Designing a minibinder against a short chain dehydrogenase

This site on a short chain dehydrogenase poses a mixed chemical problem. A strand offers backbone groups that need hydrogen-bond partners, while the neighbouring helices present small, nonpolar side chains interspersed with charged ones. A binder has to cover the greasy surface without leaving polar groups buried and unpaired.

The target sequence: MTDGPAAYREVTYRVSAFYDLAKVAVTRLAFSQAHELRPHGGTAVALTPGWLRSEMMLDAFGVTEENWRDATATQPHFCISESPRFVGRAVAALAADPDVGRWSAQSLPSGQLAQVYGFTGPDGIRSDCWRYLTEVVDAGRTPGDEGCR

The starting binder, 92 residues long: GHKHLNNPMSDILVEFIPEPSPDGNPYALVKIMHYAAIDEEDNIELKEETFDFDRADPDWQEQIAESFVEVFNKEESKGKMVVLLAIKLLIG

Computed backbone of the complex, before any changes:
Amino acid sequence: MTDGPAAYREVTYRVSAFYDLAKVAVTRLAFSQAHELRPHGGTAVALTPGWLRSEMMLDAFGVTEENWRDATATQPHFCISESPRFVGRAVAALAADPDVGRWSAQSLPSGQLAQVYGFTGPDGIRSDCWRYLTEVVDAGRTPGDEGCR
Amino acid sequence: GHKHLNNPMSDILVEFIPEPSPDGNPYALVKIMHYAAIDEEDNIELKEETFDFDRADPDWQEQIAESFVEVFNKEESKGKMVVLLAIKLLIG
């Protein structure tokens, strides 16, 4: 299992050369496609999820989407996790924004987009994994998502 | 290799094309591009899946979210999840 949110996105440090390269390639593709779409008025954005509660991750922790918080007993940072539906709602919010062009060429966390657009996951939670990384993990504070939701 | 990342930090490209639909109905066209490992040598393949959504439908945004989840779960069930990329939007 990973170290929680830091293992998913090390803001100041990358875990391995392959992981860094994969991240840069995706972000660079968004930048390149934004350039190619500009003459057509198109927008390209890289959307970066936080710690996802995928079916594989839930199975690995022995939990379901209904009781996923039980996993925080052994994986405390999982408290900031987000459902794949939360990420899908970020996609939907971008699709609905008539001013989406302001984001073109950028890499944007799902939690940042939730703060801008106001969407939540199916359980009404608005996770902000990047803020959690800064304010809890990097600061060495006790795990808890208070103030980052 | 890339399976050791564990978190499918999927970056999603959103593409917007400001041409109206031919019949005047607004659309949201969503293209999900993603990388998937396809063999034991960690070869990576960029995949592209395209959906359209009738914006006159009152739940079209939730349909986008649902389609994203379906693609994500489908690719993860194959044991290969790396990166999801990119949405092409056609807004009429």

Structures and outcomes alike are computed rather than measured, with binding predicted from how a model rates the interface.

At the start, the binder's first strand pairs through Ile12, Val14 and Phe16 with target Leu47, Val45 and Thr43. Its helix lies along target Pro84 to Ala96. Each variant is made from the best binder so far, the reference, and compared with it.

The first variant combines E62D and E76Y in the helix. Binder Glu62 forms salt bridges with target Arg85 and Arg89, while Glu76 hydrogen-bonds to target Ser54 and the backbone of Glu55 and Met56. The pair scores below the reference. The pose shifts, Asp62 has no lasting partner, and Tyr76 simply rests against target Ser54. Lost polar contacts may be the cost, though neither mutation is isolated.

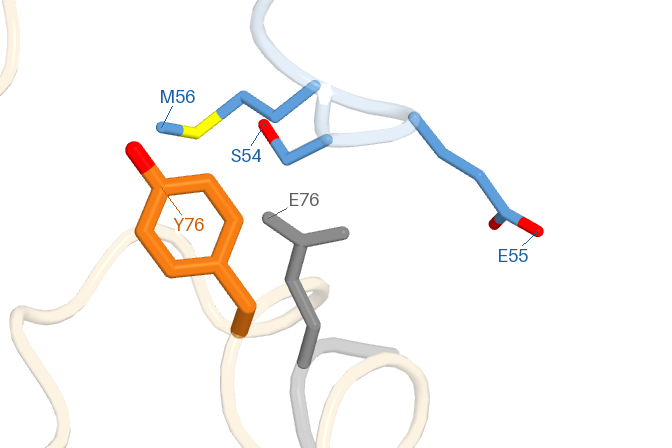
E76Y beside target Ser54, Glu55 and Met56, with the old side chain gray, the new one orange and target residues blue. The close-ups each come from a single predicted structure, whose polar contacts are dashed; the text counts only contacts that most of the models share.

I12V and E76L alter the strand isoleucine that lies against target Leu47 and that same hydrogen-bonding glutamate. The result is a predicted loss. Val12 only grazes target Leu47 and loses its backbone bond, while Leu76 meets target Ser54 without bonding to it. Either change could be responsible.

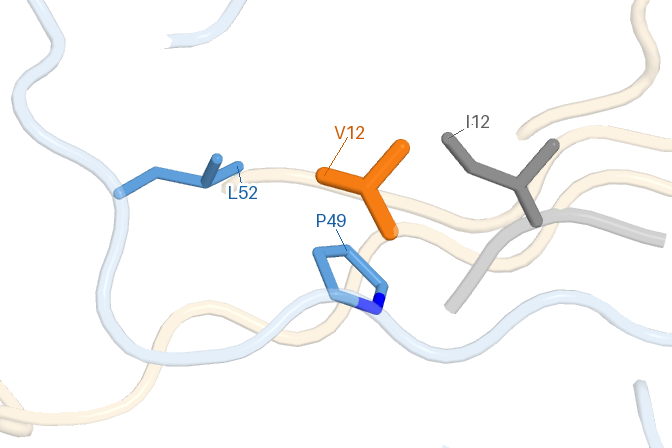
I12V near target Pro49 and Leu52, with the old binder overlaid on the new pose.

N7A trims a loop asparagine that touches target Tyr8 and hydrogen-bonds to the Gly50 backbone. This is expected to reduce affinity. Ala7 makes no persistent contact and the binder moves, suggesting that the amide helps position the loop.

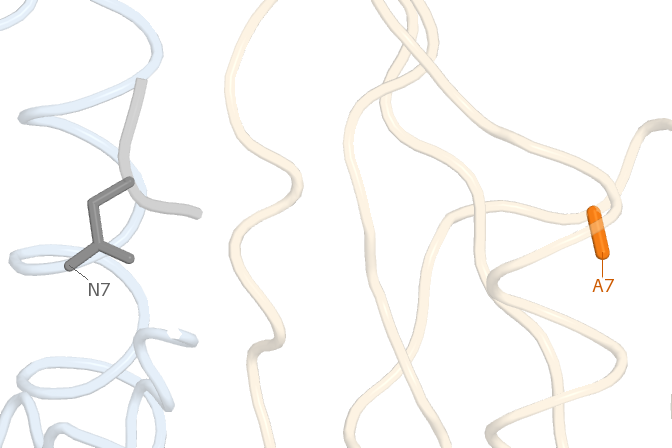
N7A, with the old binder overlaid on the new pose and no target residue near enough to draw.

Next come D11R and I12F. Binder Asp11 touches target Val26 and hydrogen-bonds to Thr48, and Ile12 pairs with target Leu47. The variant is inferior by the score. In a shifted pose, Arg11 forms a salt bridge with target Glu10, and Phe12 keeps the pairing while reaching target Pro49 and Val87. The added contacts may not repay the lost hydrogen bonds to target Thr48 and Gly50.

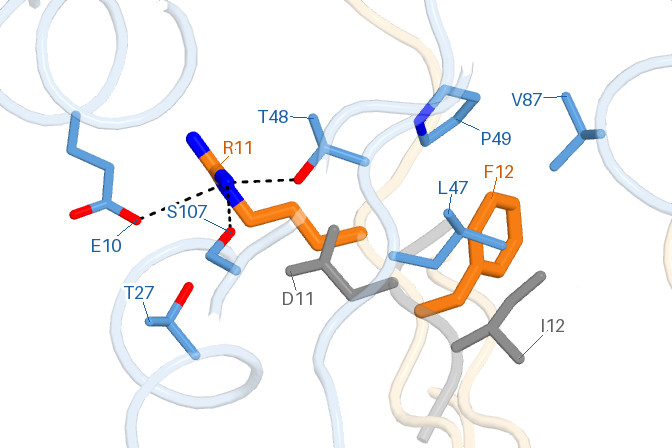
D11R and I12F among target Glu10, Leu47, Thr48, Pro49 and Val87.

N6V and M9N change loop residues that only brush the target, the former at Tyr8 and Met57 and the latter at Tyr19. Together they score below the reference. Val6 and Asn9 make equally faint contacts, with target Leu133 and Lys23 respectively, so the interface offers no clear explanation.

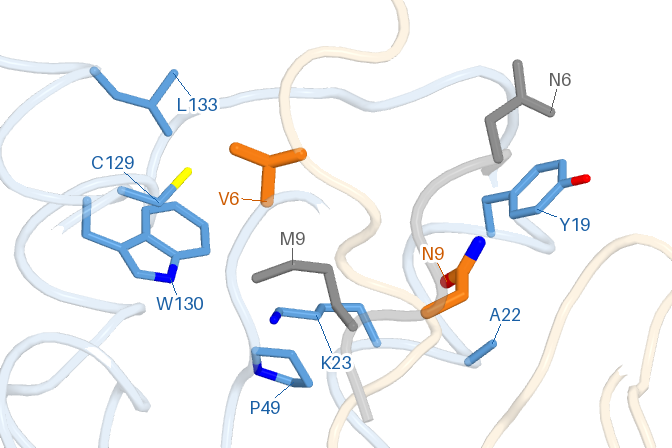
N6V and M9N near target Tyr19, Lys23 and Leu133, with the old binder superposed on the new pose.

G79A adds a methyl group to a loop glycine with no stable target contact. A predicted loss follows. Ala79 is also unengaged, but binder Asn7 loses its bond to target Gly50. The effect looks indirect, perhaps reflecting a backbone shape that suits glycine.

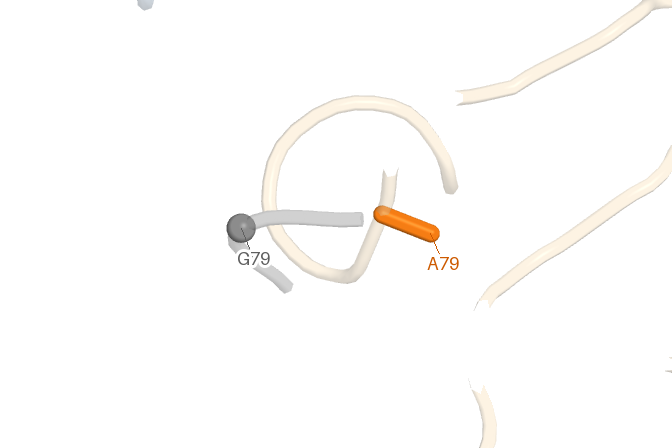
G79A, with the old binder superposed on the new pose and no target residue within drawing range.

N7Y puts an aromatic ring in place of the amide that bonds to target Gly50. It scores below the reference. The pose changes, and Tyr7 merely skims target Tyr13, Trp51 and Met57. Taken with alanine, this suggests that a compact polar group matters more here than bulk.

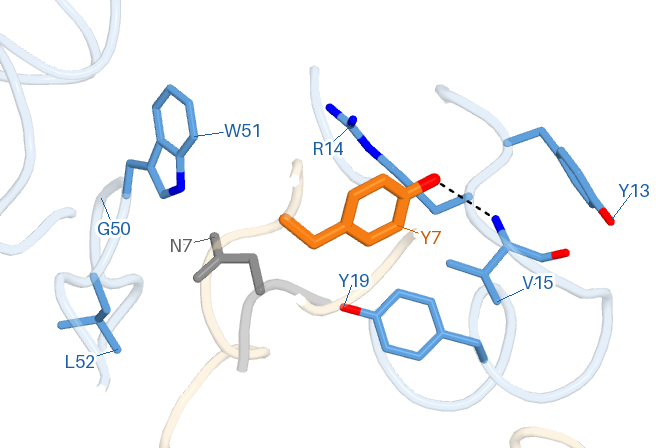
N7Y amid target Tyr13, Gly50, Trp51 and Leu52.

E15S and E62T remove two binder charges: the strand glutamate lying against target Leu37, and the helix glutamate bridging target Arg85 and Arg89. The predicted gain is large, and this variant becomes the reference. Ser15 fits against target Ala44, Thr62 has no regular partner, and binder Glu66 takes up a salt bridge with target Arg85. Removing a carboxylate from nonpolar surroundings plausibly helps, but the credit cannot be divided between the mutations.

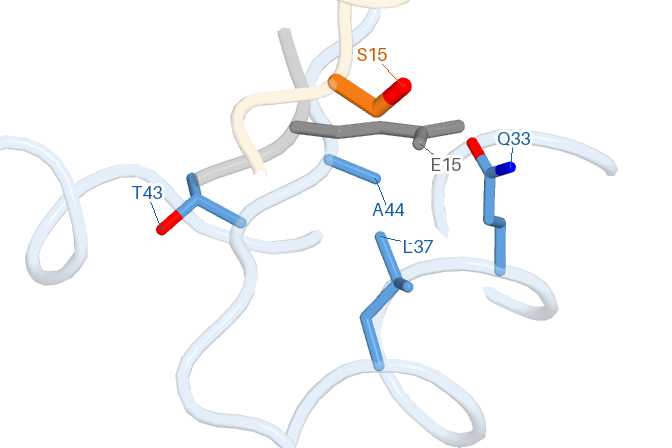
E15S with target Gln33, Leu37, Thr43 and Ala44.

W60Q replaces the helix tryptophan that covers target Ala95 and Ala96. This is expected to reduce affinity sharply. The binder can no longer be placed with confidence, so new contacts cannot be read. A flexible amide is probably a poor substitute for a broad ring over those methyl groups.

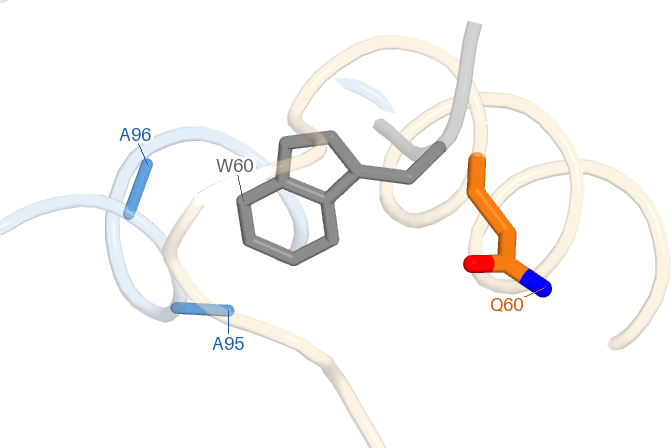
W60Q beside target Ala95 and Ala96.

A37E introduces a charge in the second strand, at an alanine with no sustained target contact. The variant scores far below the reference. Glu37 finds no partner either, yet the pose shifts and binder Met9 and Phe16 lose their packing against target Leu52 and Thr43 respectively. A disturbance of the binder's own fold is one possible cause.

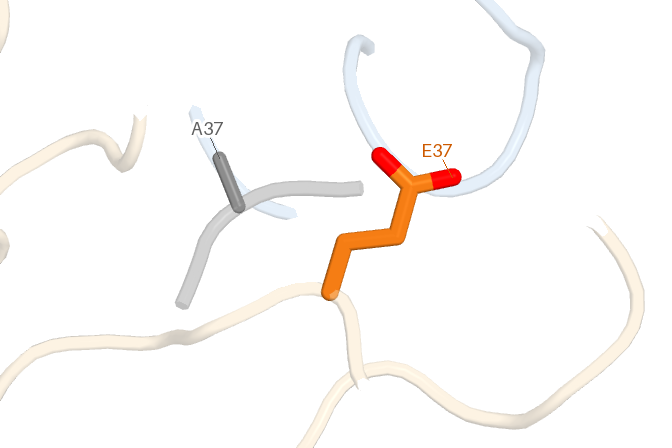
A37E, with the old binder laid over the new pose and no target residue close enough to show.

F72H changes a helix phenylalanine nestled against target Leu52, Ser54 and Pro84. It is superior by the score and joins E15S and E62T in the new reference. His72 only brushes target Leu52, and hydrogen bonds from binder Asn73 and Glu76 to target Glu55 and Ser54 disappear. Contacts do not explain the gain, though a smaller, more polar ring may suit this partly polar spot.

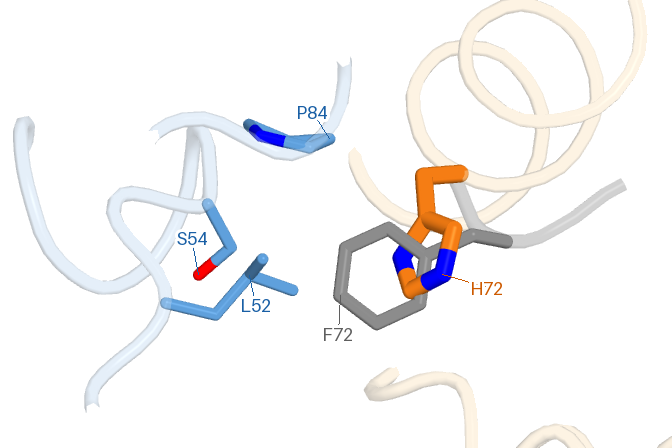
F72H next to target Leu52, Ser54 and Pro84.

L89W enlarges a fourth-strand leucine in light contact with target Val91 and Ala95. The outcome is a large predicted loss. Trp89 just reaches target Leu37, and the displaced binder gives up packing at Phe16, Pro18 and Gln61. The indole is probably too bulky for the previous arrangement.

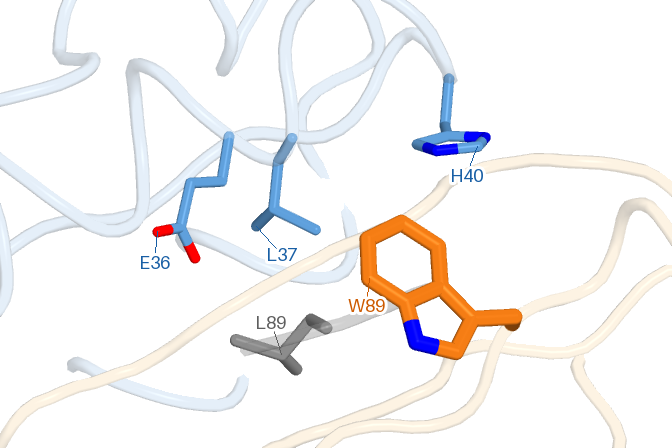
L89W near target Glu36, Leu37 and His40, with the old binder overlaid on the new pose.

D11H is paired with S15T. In the current reference, binder Asp11 hydrogen-bonds to target Thr27 and Thr48 and bridges to Arg9, but sits near the like charge of target Asp3. Binder Ser15 now bonds to target Gln33. The variant scores about level with the reference and is not kept. His11 retains the bond to target Thr48, and Thr15 lies against target Leu37 and Ala44. Losing both an attraction and a repulsion may roughly cancel out.

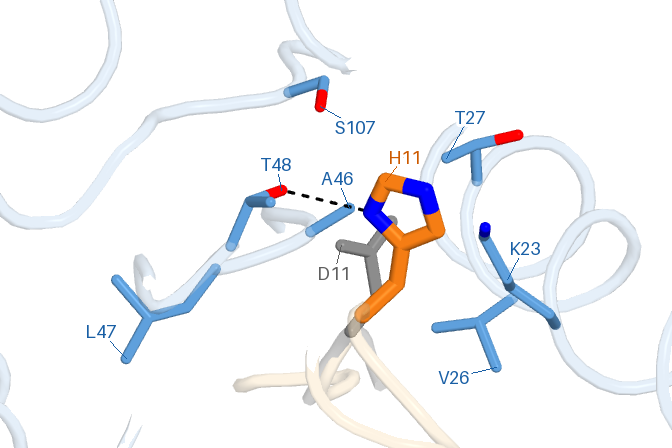
D11H among target Lys23, Val26, Thr27 and Thr48.

P18A and E66M alter the strand proline resting on target Gly41 and the helix glutamate paired with target Arg85. This variant is far inferior by the score. Ala18 loses its contact, while Met66 still touches the arginine but cannot form a salt bridge. Binder Val14 also stops packing against target Val45, so a loosened strand, the missing charge or both may be responsible.

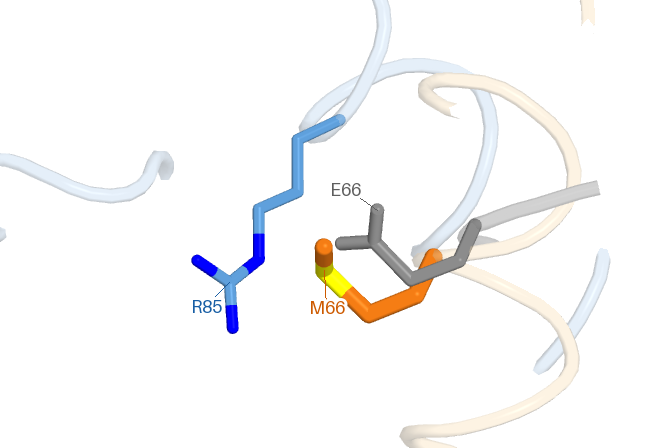
E66M beside target Arg85.

I17V and H72F shorten a strand isoleucine that grazes target Leu37 and restore phenylalanine where histidine brushes target Leu52. The combination is expected to reduce affinity. Val17 settles against target Leu37 and Phe72 regains its earlier contacts, but the pose shifts and binder Val14, Ser15 and Phe68 each lose an interaction. This agrees with the earlier preference for histidine, although the valine may contribute.

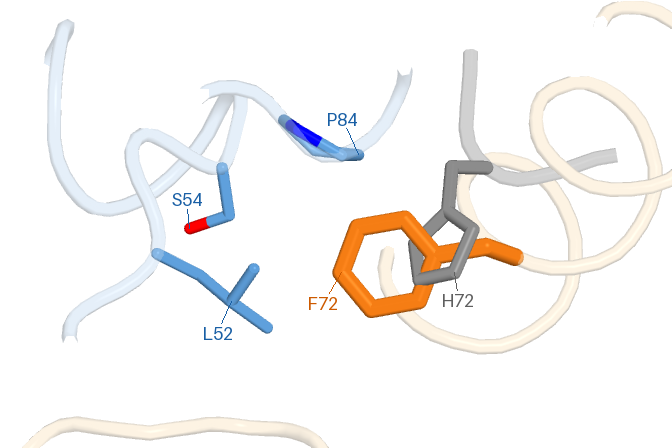
H72F with target Leu52, Ser54 and Pro84.

The best design overall carries E15S, E62T and F72H. It scores far above the start, and its interface is predicted with confidence.

Its sequence: GHKHLNNPMSDILVSFIPEPSPDGNPYALVKIMHYAAIDEEDNIELKEETFDFDRADPDWQTQIAESFVEVHNKEESKGKMVVLLAIKLLIG

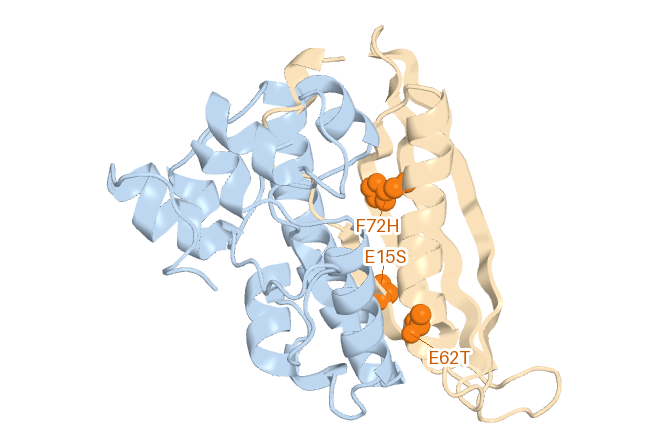
The final complex, with the target pale blue, the binder pale orange and side chains that differ from the start as orange spheres.

The predictions favor a binder whose nonpolar Ile12, Val14 and Phe16 pair with the target strand, and whose helix lays Trp60 over target Ala95 and Ala96, with Ile64, Ala65, Phe68 and Val69 continuing the packing. Around this core they favor asparagine at binder position 7 and histidine at 72. Less certainly, because the evidence comes from paired mutations, they favor a hydrogen-bonding side chain at 11, a small hydroxyl residue at 15, proline at 18 and glutamates at 66 and 76, while the charge at 62 appears dispensable. They argue against a charge at 37, extra bulk at 89, alanine in place of Gly79, and added contacts that come at the expense of the existing pose.